# Changes to a minibinder designed against mycothiol acetyltransferase

The target is mycothiol acetyltransferase from Actinomycetes.

Target sequence: MAIRRRLPGGIAGRPTPQVGDRVLVRRRLPDTPGHLTDVIGHVASLKPLVILPQSVGGLRSAATAITIDHHLVEVIKVLAPQPVRNADIRAVEQATAQAFPGIAHRRVGDWLLRAGDGITERSNSSVPVGPGAAFQPVPIAAIREFYATHQLPPRLLIPDRIGAPAEVLISTEPGWELGPDIVVMTRPLQAPNPGRDYSALHYPDQDTNPLPAAHHAALAERYTVHIDDQPSSQWLALYHFRGQPLPTHALDLLRQHINGQMCFASLIDRHSNEVVAITRGTITASDDGRTWLGYSAVEVIPHARRQGLGTYLGQAMLEWGATHNAEHALLQVVSSNTAGISLYRRLGFAEHHRHRCAIATS

Starting binder sequence: MSEYEKEIRKIVRKYLPNEDDAFVDEFIKHYGKKFKEKGLDNITKEDLEELRNLEPLIEFSLDDLMKIKQLFKKQ

Co-folded model of the target and the binder:
Amino acid sequence: MAIRRRLPGGIAGRPTPQVGDRVLVRRRLPDTPGHLTDVIGHVASLKPLVILPQSVGGLRSAATAITIDHHLVEVIKVLAPQPVRNADIRAVEQATAQAFPGIAHRRVGDWLLRAGDGITERSNSSVPVGPGAAFQPVPIAAIREFYATHQLPPRLLIPDRIGAPAEVLISTEPGWELGPDIVVMTRPLQAPNPGRDYSALHYPDQDTNPLPAAHHAALAERYTVHIDDQPSSQWLALYHFRGQPLPTHALDLLRQHINGQMCFASLIDRHSNEVVAITRGTITASDDGRTWLGYSAVEVIPHARRQGLGTYLGQAMLEWGATHNAEHALLQVVSSNTAGISLYRRLGFAEHHRHRCAIATS
Amino acid sequence: MSEYEKEIRKIVRKYLPNEDDAFVDEFIKHYGKKFKEKGLDNITKEDLEELRNLEPLIEFSLDDLMKIKQLFKKQ
Repeated sequence: MAIRRRLPGGIAGRPTPQVGDRVLVRRRLPDTPGHLTDVIGHVASLKPLVILPQSVGGLRSAATAITIDHHLVEVIKVLAPQPVRNADIRAVEQATAQAFPGIAHRRVGDWLLRAGDGITERSNSSVPVGPGAAFQPVPIAAIREFYATHQLPPRLLIPDRIGAPAEVLISTEPGWELGPDIVVMTRPLQAPNPGRDYSALHYPDQDTNPLPAAHHAALAERYTVHIDDQPSSQWLALYHFRGQPLPTHALDLLRQHINGQMCFASLIDRHSNEVVAITRGTITASDDGRTWLGYSAVEVIPHARRQGLGTYLGQAMLEWGATHNAEHALLQVVSSNTAGISLYRRLGFAEHHRHRCAIATS
Repeated sequence: MSEYEKEIRKIVRKYLPNEDDAFVDEFIKHYGKKFKEKGLDNITKEDLEELRNLEPLIEFSLDDLMKIKQLFKKQ
């Protein structure tokens, strides 16, 4: 059984390719009927379709251009301009784990094992975080023993690429139930480090459409943003986990155990004092020393939706992260939540990688 | 740290220019072990698919493969 292949660098916001885009083209070979091949590179021309194959690592190359007859194209997808590194996937999962460390946690090889109250996946799962995770077997015996000690079922959080050994494990052994497909999205918050060469790694401007200035000004006139290190009762009343109120002790455990900072943001109507939107922020670090704003738990009351309030509060959260020295922002969103993904793209987020949870059923 | 290890790393870095040192270390350790156990002639389709899942367009030139092969023989 071959390991499932995933494209690095996520999916760009443009569904239709343009000249200069990095693309994957799956095509039939004219001289070998029935055979398909993939070409990844940059579009030099659309008519005729001409691709400059990328070098290893996703960089532009001087390789001979490939002209592809449109009739031979089976699939063409626009990719992010720079590939996501395995090191970047580790960093994002490490920073997320610092925000959701559980009550007990332990490193076993390249895996971080976490146990808490059993409620949330991120606080109650084992995740690959080490540089060798992609190359070593899952330490499944140690993982099963750890969760048995905590009276919880084994749970694996399986990111793209670095989680490949876990994908093999769950596909070859019975007794695993898969959770939903989760899109992990990121964006920068700070100017790039001036001592680092970003010429090959620079993202082009993402298609972001923040609120028009007049709209933003009208919202600022009507609403105020409050950010605190503790949630108000109104904040708690709006907070849901998978459509249900989260038990208060679960949130208290997150606040008590985070290895970093946590904040609770409320958007408040100045006239009624009603909280109309909420979110939660975290500041944590990856092993390489980068700092990350975690952005989660976005809720807008039903009657206030589609008025830009989620975008407005999201911008305030990004500003909070930047003033607290976060270099990047990250979030997770179920892949079926197309409205949430669209909102995060407007806030400048792009798909970074995906992950999903697997829980033992026996 | 050996001269042979440094040369293998230099060649691998052509193909993984942006990954961190820790990932490259584990990559070399893993595939070096496979070369010693199997030899280049016995590398399977599954081994190549594993490599492509980690870096989709990694394709070593013939010259670089031969250099890596010789350097592993000297280790």

Every structure and outcome described here is a computational prediction, and none is a laboratory measurement.

## E26A/K33R/L54V

Under E26A/K33R/L54V, predicted binding is worse than for the starting design, which remains the incumbent. In binder helix 2, A26 still meets target F135 but loses the glutamate's reach to target P131 and G132, while R33 only grazes the target. The binder shifts, and V54 in helix 3 retains neither the leucine's contact with target F135 nor its backbone hydrogen bonds to target N86 and R161. No single change can be blamed.

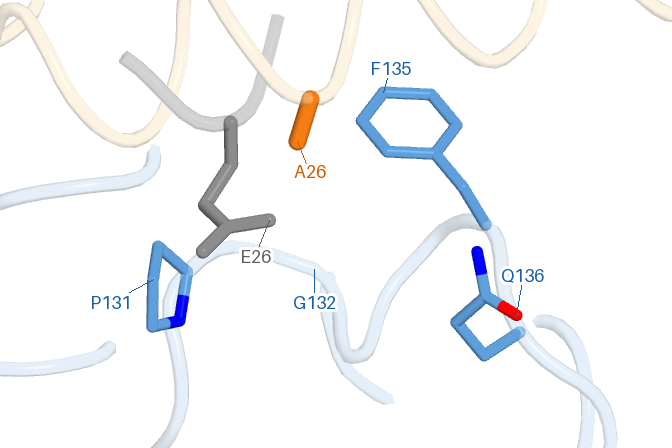
E26A beside target P131, G132, F135 and Q136, with the old side chain gray, the new one orange and target residues blue. Only one of the repeated predictions is pictured each time, with dashes for its possible hydrogen bonds; only those that persist from model to model count as bonds in the text.

## H30Q/E49D

Following H30Q/E49D, the complex is predicted to be less stable. In binder helix 2, Q30 touches target F135, as the histidine does, and adds target Q136. Binder position 49 has no lasting contact in either form. The pose shifts and binder Y31 also reaches target F135, so the contacts do not explain the decline.

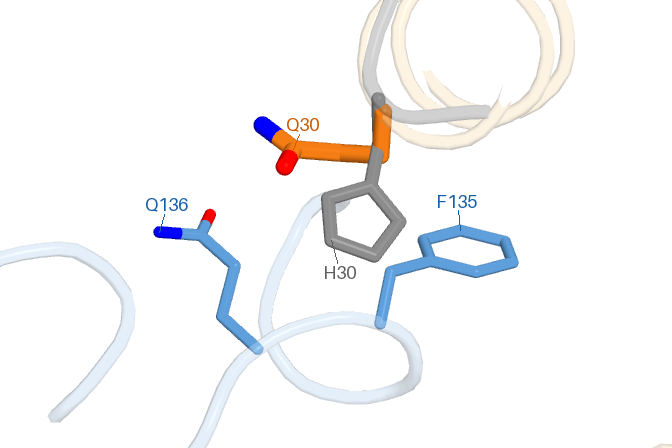
H30Q near target F135 and Q136, with the old binder overlaid on the new pose.

## N18Q/E19V/L57Q

N18Q/E19V/L57Q is expected to make the binder hold the target far less tightly, and no reliable placement emerges. In the incumbent's first loop, N18 lies against target R85, while E19 hydrogen-bonds to target N86 and the backbone of N86 and A87. Valine cannot make these side-chain bonds. In the loop after binder helix 3, glutamine also puts a polar group where L57 meets target I40 and Q54. Either loss could matter.

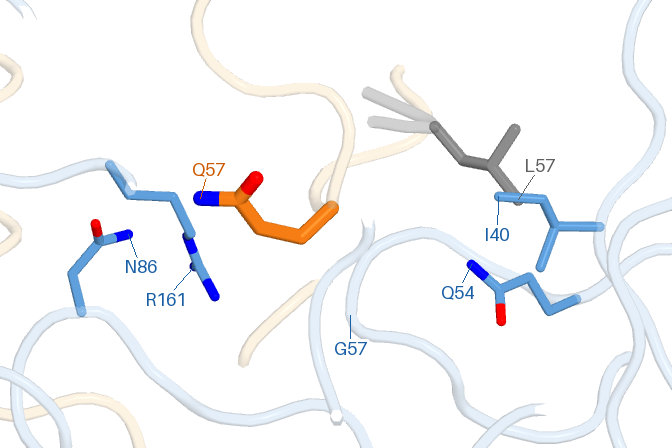
L57Q overlaid on the earlier pose, with target I40, Q54, G57, N86 and R161.

## E19W/L54E/L57H

With E19W/L54E/L57H, modelled binding is far worse and the binder's position is uncertain. Tryptophan replaces the hydrogen-bonding carboxylate of binder E19 with a bulky ring. The other changes put a charge where binder L54 meets target F135 and a polar ring where binder L57 meets target I40. Each is a plausible chemical mismatch.

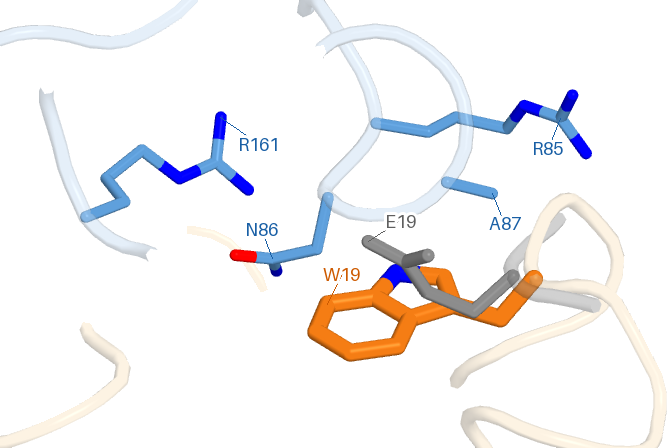
E19W overlaid on the earlier pose, with target R85, N86, A87 and R161.

## E26R/E55D

After E26R/E55D, the computed complex is far less stable. Binder R26 keeps only target F135 among the glutamate's partners, and the shorter D55 loses a faint contact with target R161. The shifted pose gains contacts through binder Y15 and P56, but binder E19 and D20 let go of target A87, and D20 loses its salt bridge to target R90. Loosening this acidic loop may outweigh the gains.

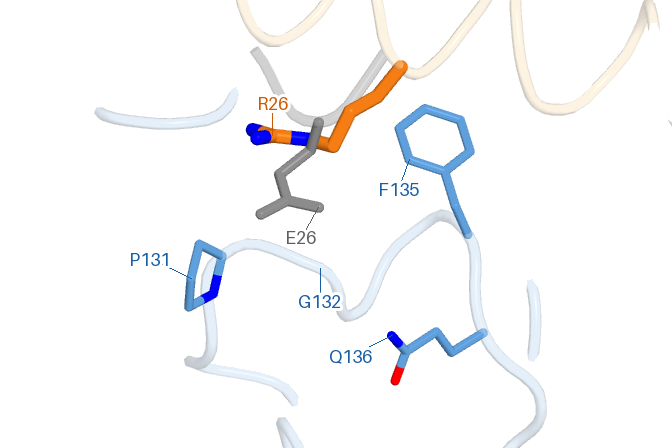
E26R beside target P131, G132, F135 and Q136.

## D20A/E55D

The D20A/E55D mutant is predicted to stick far less tightly and has no dependable pose. Alanine removes the charge that pairs binder D20 with R90 on a target helix, a likely cost. However, E55D also appears in the preceding mutant, so shortening that acid near target R161 may contribute.

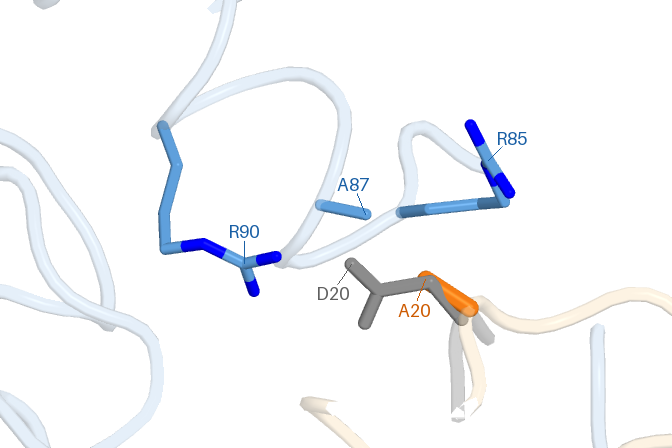
D20A overlaid on the earlier pose, with target R85, A87 and R90.

## Y15D/A22D/N53D

Under Y15D/A22D/N53D, predicted binding is far worse. In binder helix 1, D15 loses the tyrosine's contact with target V56, while D22 in helix 2 stays against target P131. The pose shifts, and new salt bridges join binder D53 to target R26 and binder E59 to target R22. Binder L54, however, separates from target N86, F135 and R161. The new charge pairs appear to be a poor exchange for those contacts.

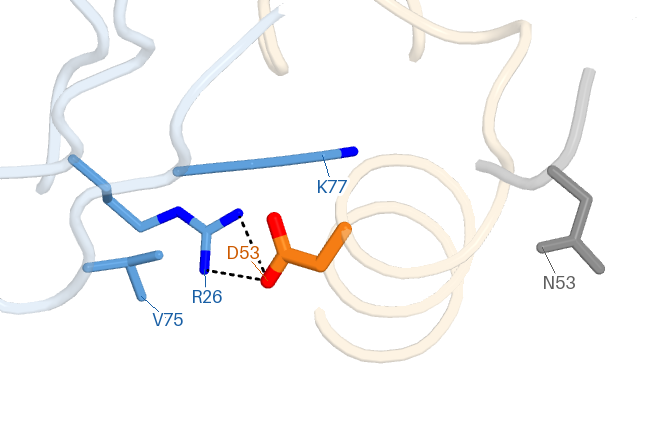
N53D near target R26, V75 and K77, with the old binder overlaid on the new pose.

## E19D/F23R

Following E19D/F23R, the complex is expected to be far less stable, and its arrangement is unresolved. Aspartate keeps the charge of binder E19 but may be too short to reach target N86 and A87. In binder helix 2, arginine replaces the F23 ring that rests against target N86 and F135, bringing positive charge to an arginine-rich region. Their effects cannot be separated.

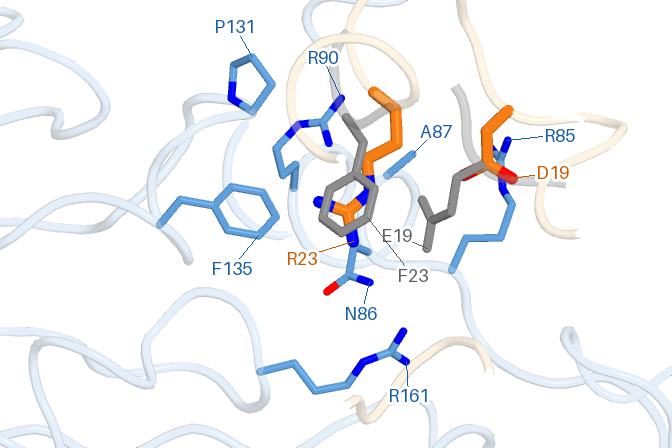
E19D and F23R overlaid on the earlier pose, with target R85, N86, A87, R90, P131, F135 and R161.

## L16Y/E26V/L57N

L16Y/E26V/L57N is predicted to weaken the binder's grip greatly, leaving no credible pose. Binder L16 has no regular target partner, so tyrosine might act through the binder's own fold. Valine is a poorer helix former than E26, which borders the target's P131–F135 loop. Asparagine is another polar replacement for binder L57 beside the nonpolar target I40, a feature shared with earlier mutants that lose their pose.

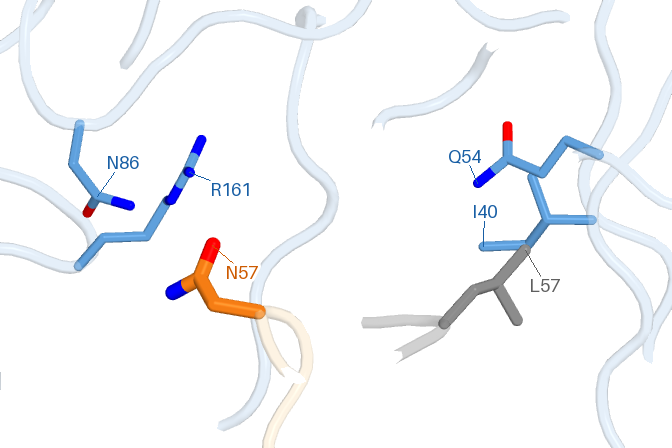
L57N overlaid on the earlier pose, with target I40, Q54, N86 and R161.

## E26A/L54V/E59D

With E26A/L54V/E59D, modelled binding is better, and this mutant becomes the incumbent. Binder A26 keeps its contact with target F135. Binder V54 fits against both target A134 and F135 and retains the backbone hydrogen bond to target R161. Elsewhere, binder Y31 reaches target F135, binder E49 pairs with target R5, and binder E55 hydrogen-bonds to target N86.

The compact valine may seat helix 3 more closely. Yet E26A and L54V also occur in the first mutant, which ranks below the start, so any benefit depends on context. The two differ in K33R and E59D, and binder D59 makes no persistent target contact that would explain the difference.

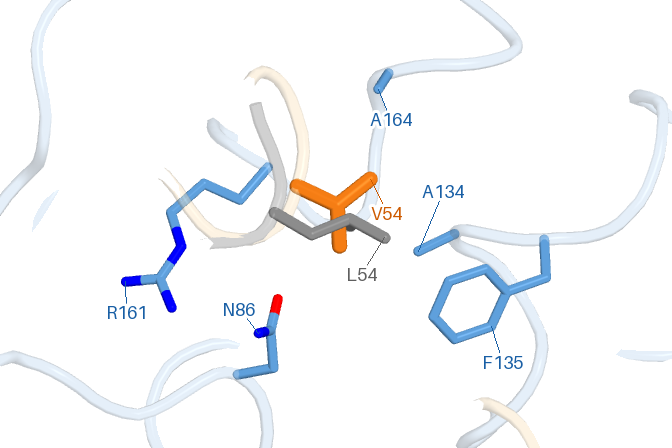
L54V among target N86, A134, F135, R161 and A164.

## Y15L/L57Y

After Y15L/L57Y, the computed complex is less stable than the new incumbent's. Binder L15 only brushes target V56, which the tyrosine contacts more fully. Binder Y57 keeps target I40 and exchanges target P83 for P8 and L79, while binder N18 gains a hydrogen bond to the backbone of target G57. The pose survives a large ring at binder position 57, and the cost may lie there or in the smaller side chain at 15.

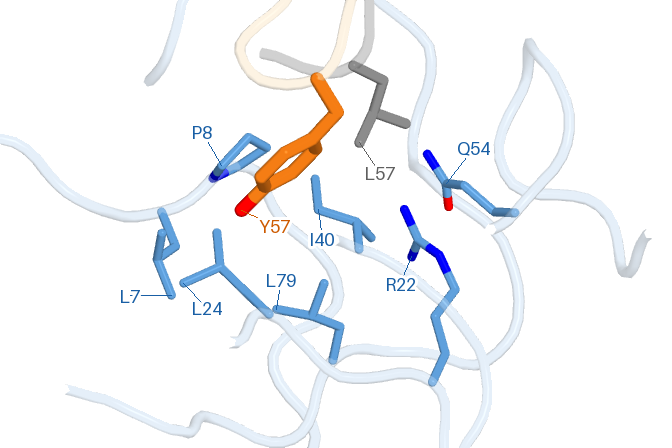
L57Y among target L7, P8, R22, L24, I40, Q54 and L79.

## D20R/E49M

The D20R/E49M mutant is expected to hold on far less tightly and cannot be placed with confidence. Both changes remove an acid from a salt bridge, binder D20 with target R90 and binder E49 with target R5. Arginine at position 20 would also face a like charge, making repulsion a plausible cause.

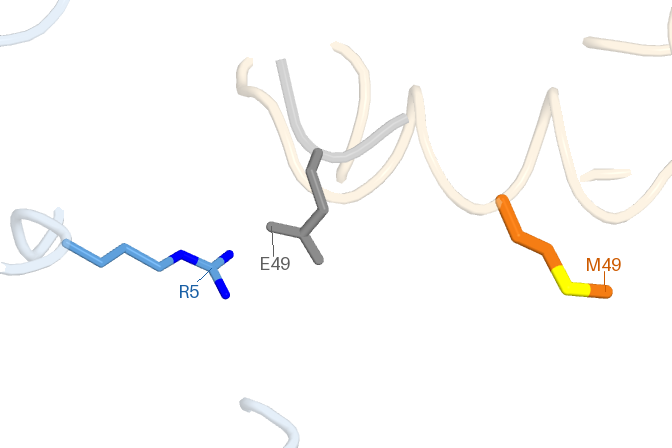
E49M overlaid on the earlier pose, with target R5.

## D20H/F27L

Under D20H/F27L, predicted binding is far worse, with no trustworthy pose. Histidine cannot supply the negative charge that binder D20 offers target R90, and leucine removes the aromatic ring of binder F27 beside target F135. Alanine, arginine and histidine at position 20 all accompany an unresolved pose, which suggests a need for the acid, although none is tested alone.

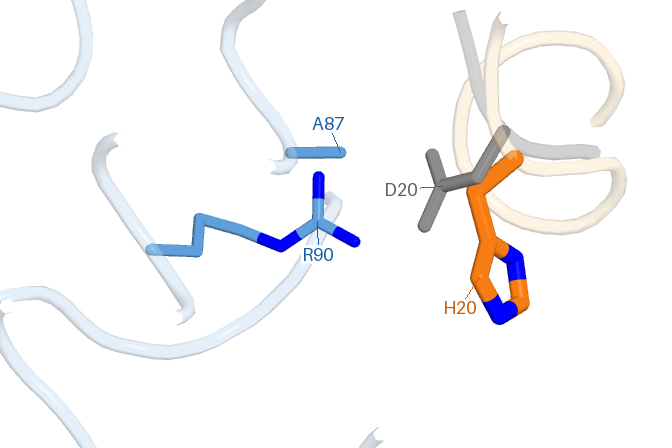
D20H overlaid on the earlier pose, with target A87 and R90.

## L40I/N53L

Following L40I/N53L, the complex is predicted to be more stable, and both changes are carried into a new incumbent. In binder helix 3, N53 only skims target R5, R161 and A164, whereas L53 settles against A164 on a target helix. Neighboring binder R52 gains a salt bridge to target D38. A nonpolar side chain plausibly suits the alanine surface better than an amide does. Binder position 40 lies in a loop without sustained target contact, though an indirect contribution remains possible.

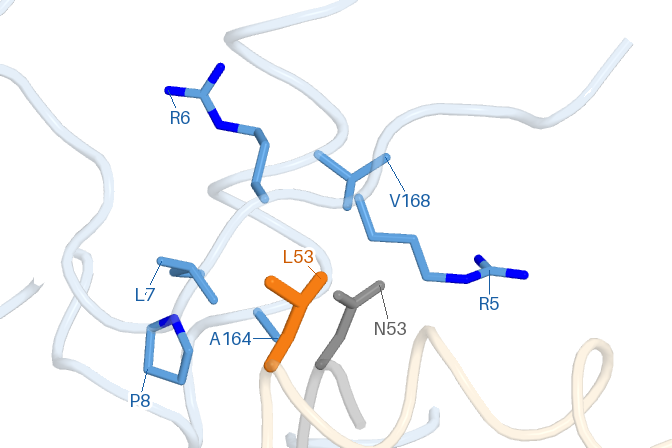
N53L among target R5, R6, L7, P8, A164 and V168.

## E19R/E49D

E19R/E49D is predicted to make the binder stick far less tightly, and its placement becomes unreliable. In the current incumbent, binder E19 adds a salt bridge with target R161 to its hydrogen bonds with target N86 and A87. Arginine would put a positive charge between target R85 and R161. Since binder E49 no longer has a stable target partner, E19R is the likelier cause.

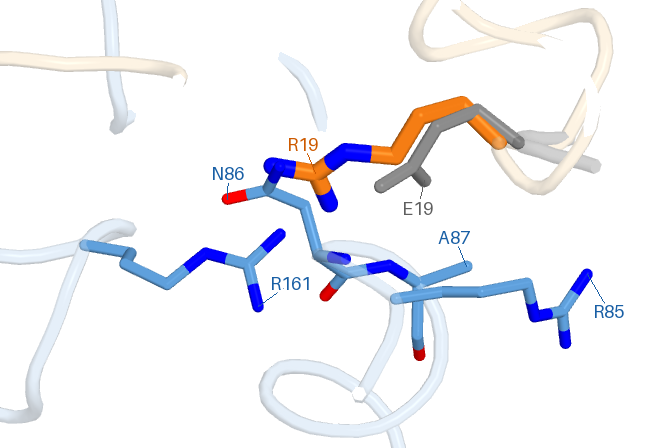
E19R overlaid on the earlier pose, with target R85, N86, A87 and R161.

## A22P/F27Y

With A22P/F27Y, modelled binding is far worse. Binder P22 still touches target P131 and binder Y27 still touches target F135, but the binder adopts a different pose. Proline may alter the start of helix 2, or the added hydroxyl may fit poorly among nonpolar groups. The retained contacts do not settle the question.

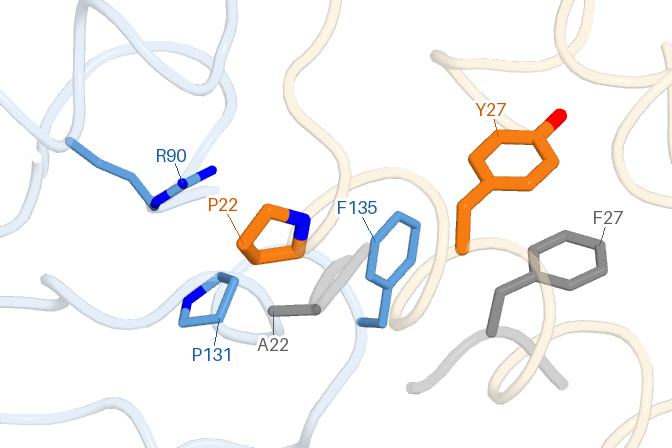
A22P and F27Y beside target R90, P131 and F135.

## L53N/V54L

After L53N/V54L, which restores the starting residues at both positions, the computed complex is far less stable. The pose shifts, and binder N53 leaves target A164 for glancing contacts with target R6 and R14. Binder L54 loses the valine's contacts with target N86, A134, F135 and R161. Binder L57 moves onto target F135, while binder E19 and E55 lose their salt bridges to target R161. The L53/V54 pair appears to seat helix 3 in this background, although the starting design does engage the target through L54.

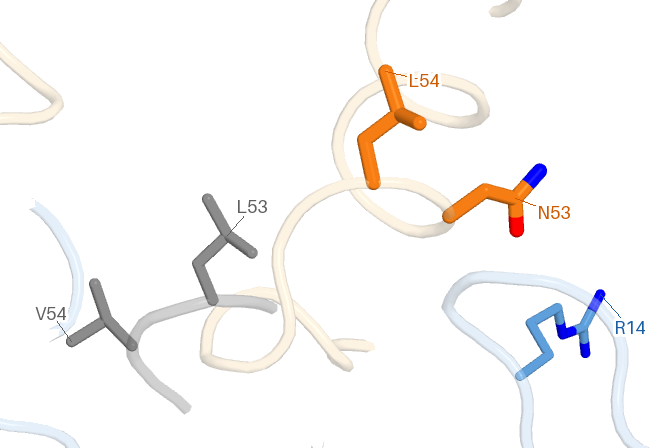
L53N and V54L with target R14, the old binder overlaid on the new pose.

## E26A/L40I/N53L/L54V/E59D

The best design overall combines E26A/L54V/E59D with L40I/N53L. It is predicted to bind far better than the start, and its interface is modelled with confidence.

Final binder sequence: MSEYEKEIRKIVRKYLPNEDDAFVDAFIKHYGKKFKEKGIDNITKEDLEELRLVEPLIDFSLDDLMKIKQLFKKQ

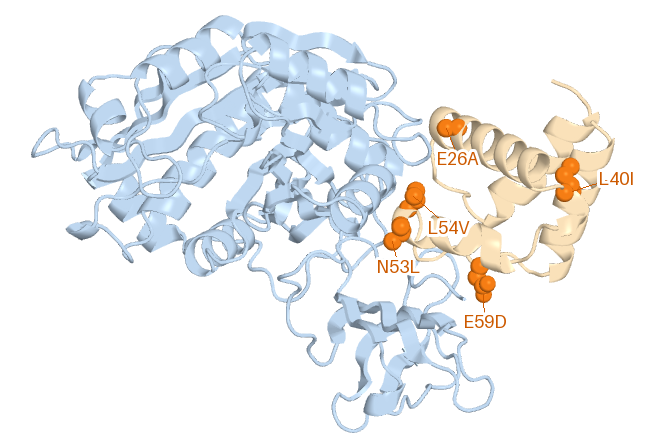
The final complex, with the target pale blue, the binder pale orange and side chains that differ from the start shown as orange spheres.

## What the predictions favor against this target

The predictions favor acids facing the target's arginines. Binder E19 engages target N86, A87 and R161, binder D20 pairs with target R90, and binder E55 meets target N86 and R161. Glutamate's length may matter at binder positions 19 and 55. Binder R52 supplies the opposite charge to target D38.

They also favor a largely aromatic and nonpolar surround for target F135, formed by binder F23, A26, F27, H30, Y31 and V54. Binder V54 additionally bonds through its backbone to target N86 and R161. Leucine is favored at binder position 53 against target A164 and at 57 against target I40.

Changes to avoid include removing or reversing the charges at binder positions 19 and 20, shortening E55, placing small polar residues at 57, and replacing F23 or F27. New salt bridges are also unpromising when they come with helix 3 pulling away from target F135. Because every mutant combines changes, these preferences for individual positions remain inferences.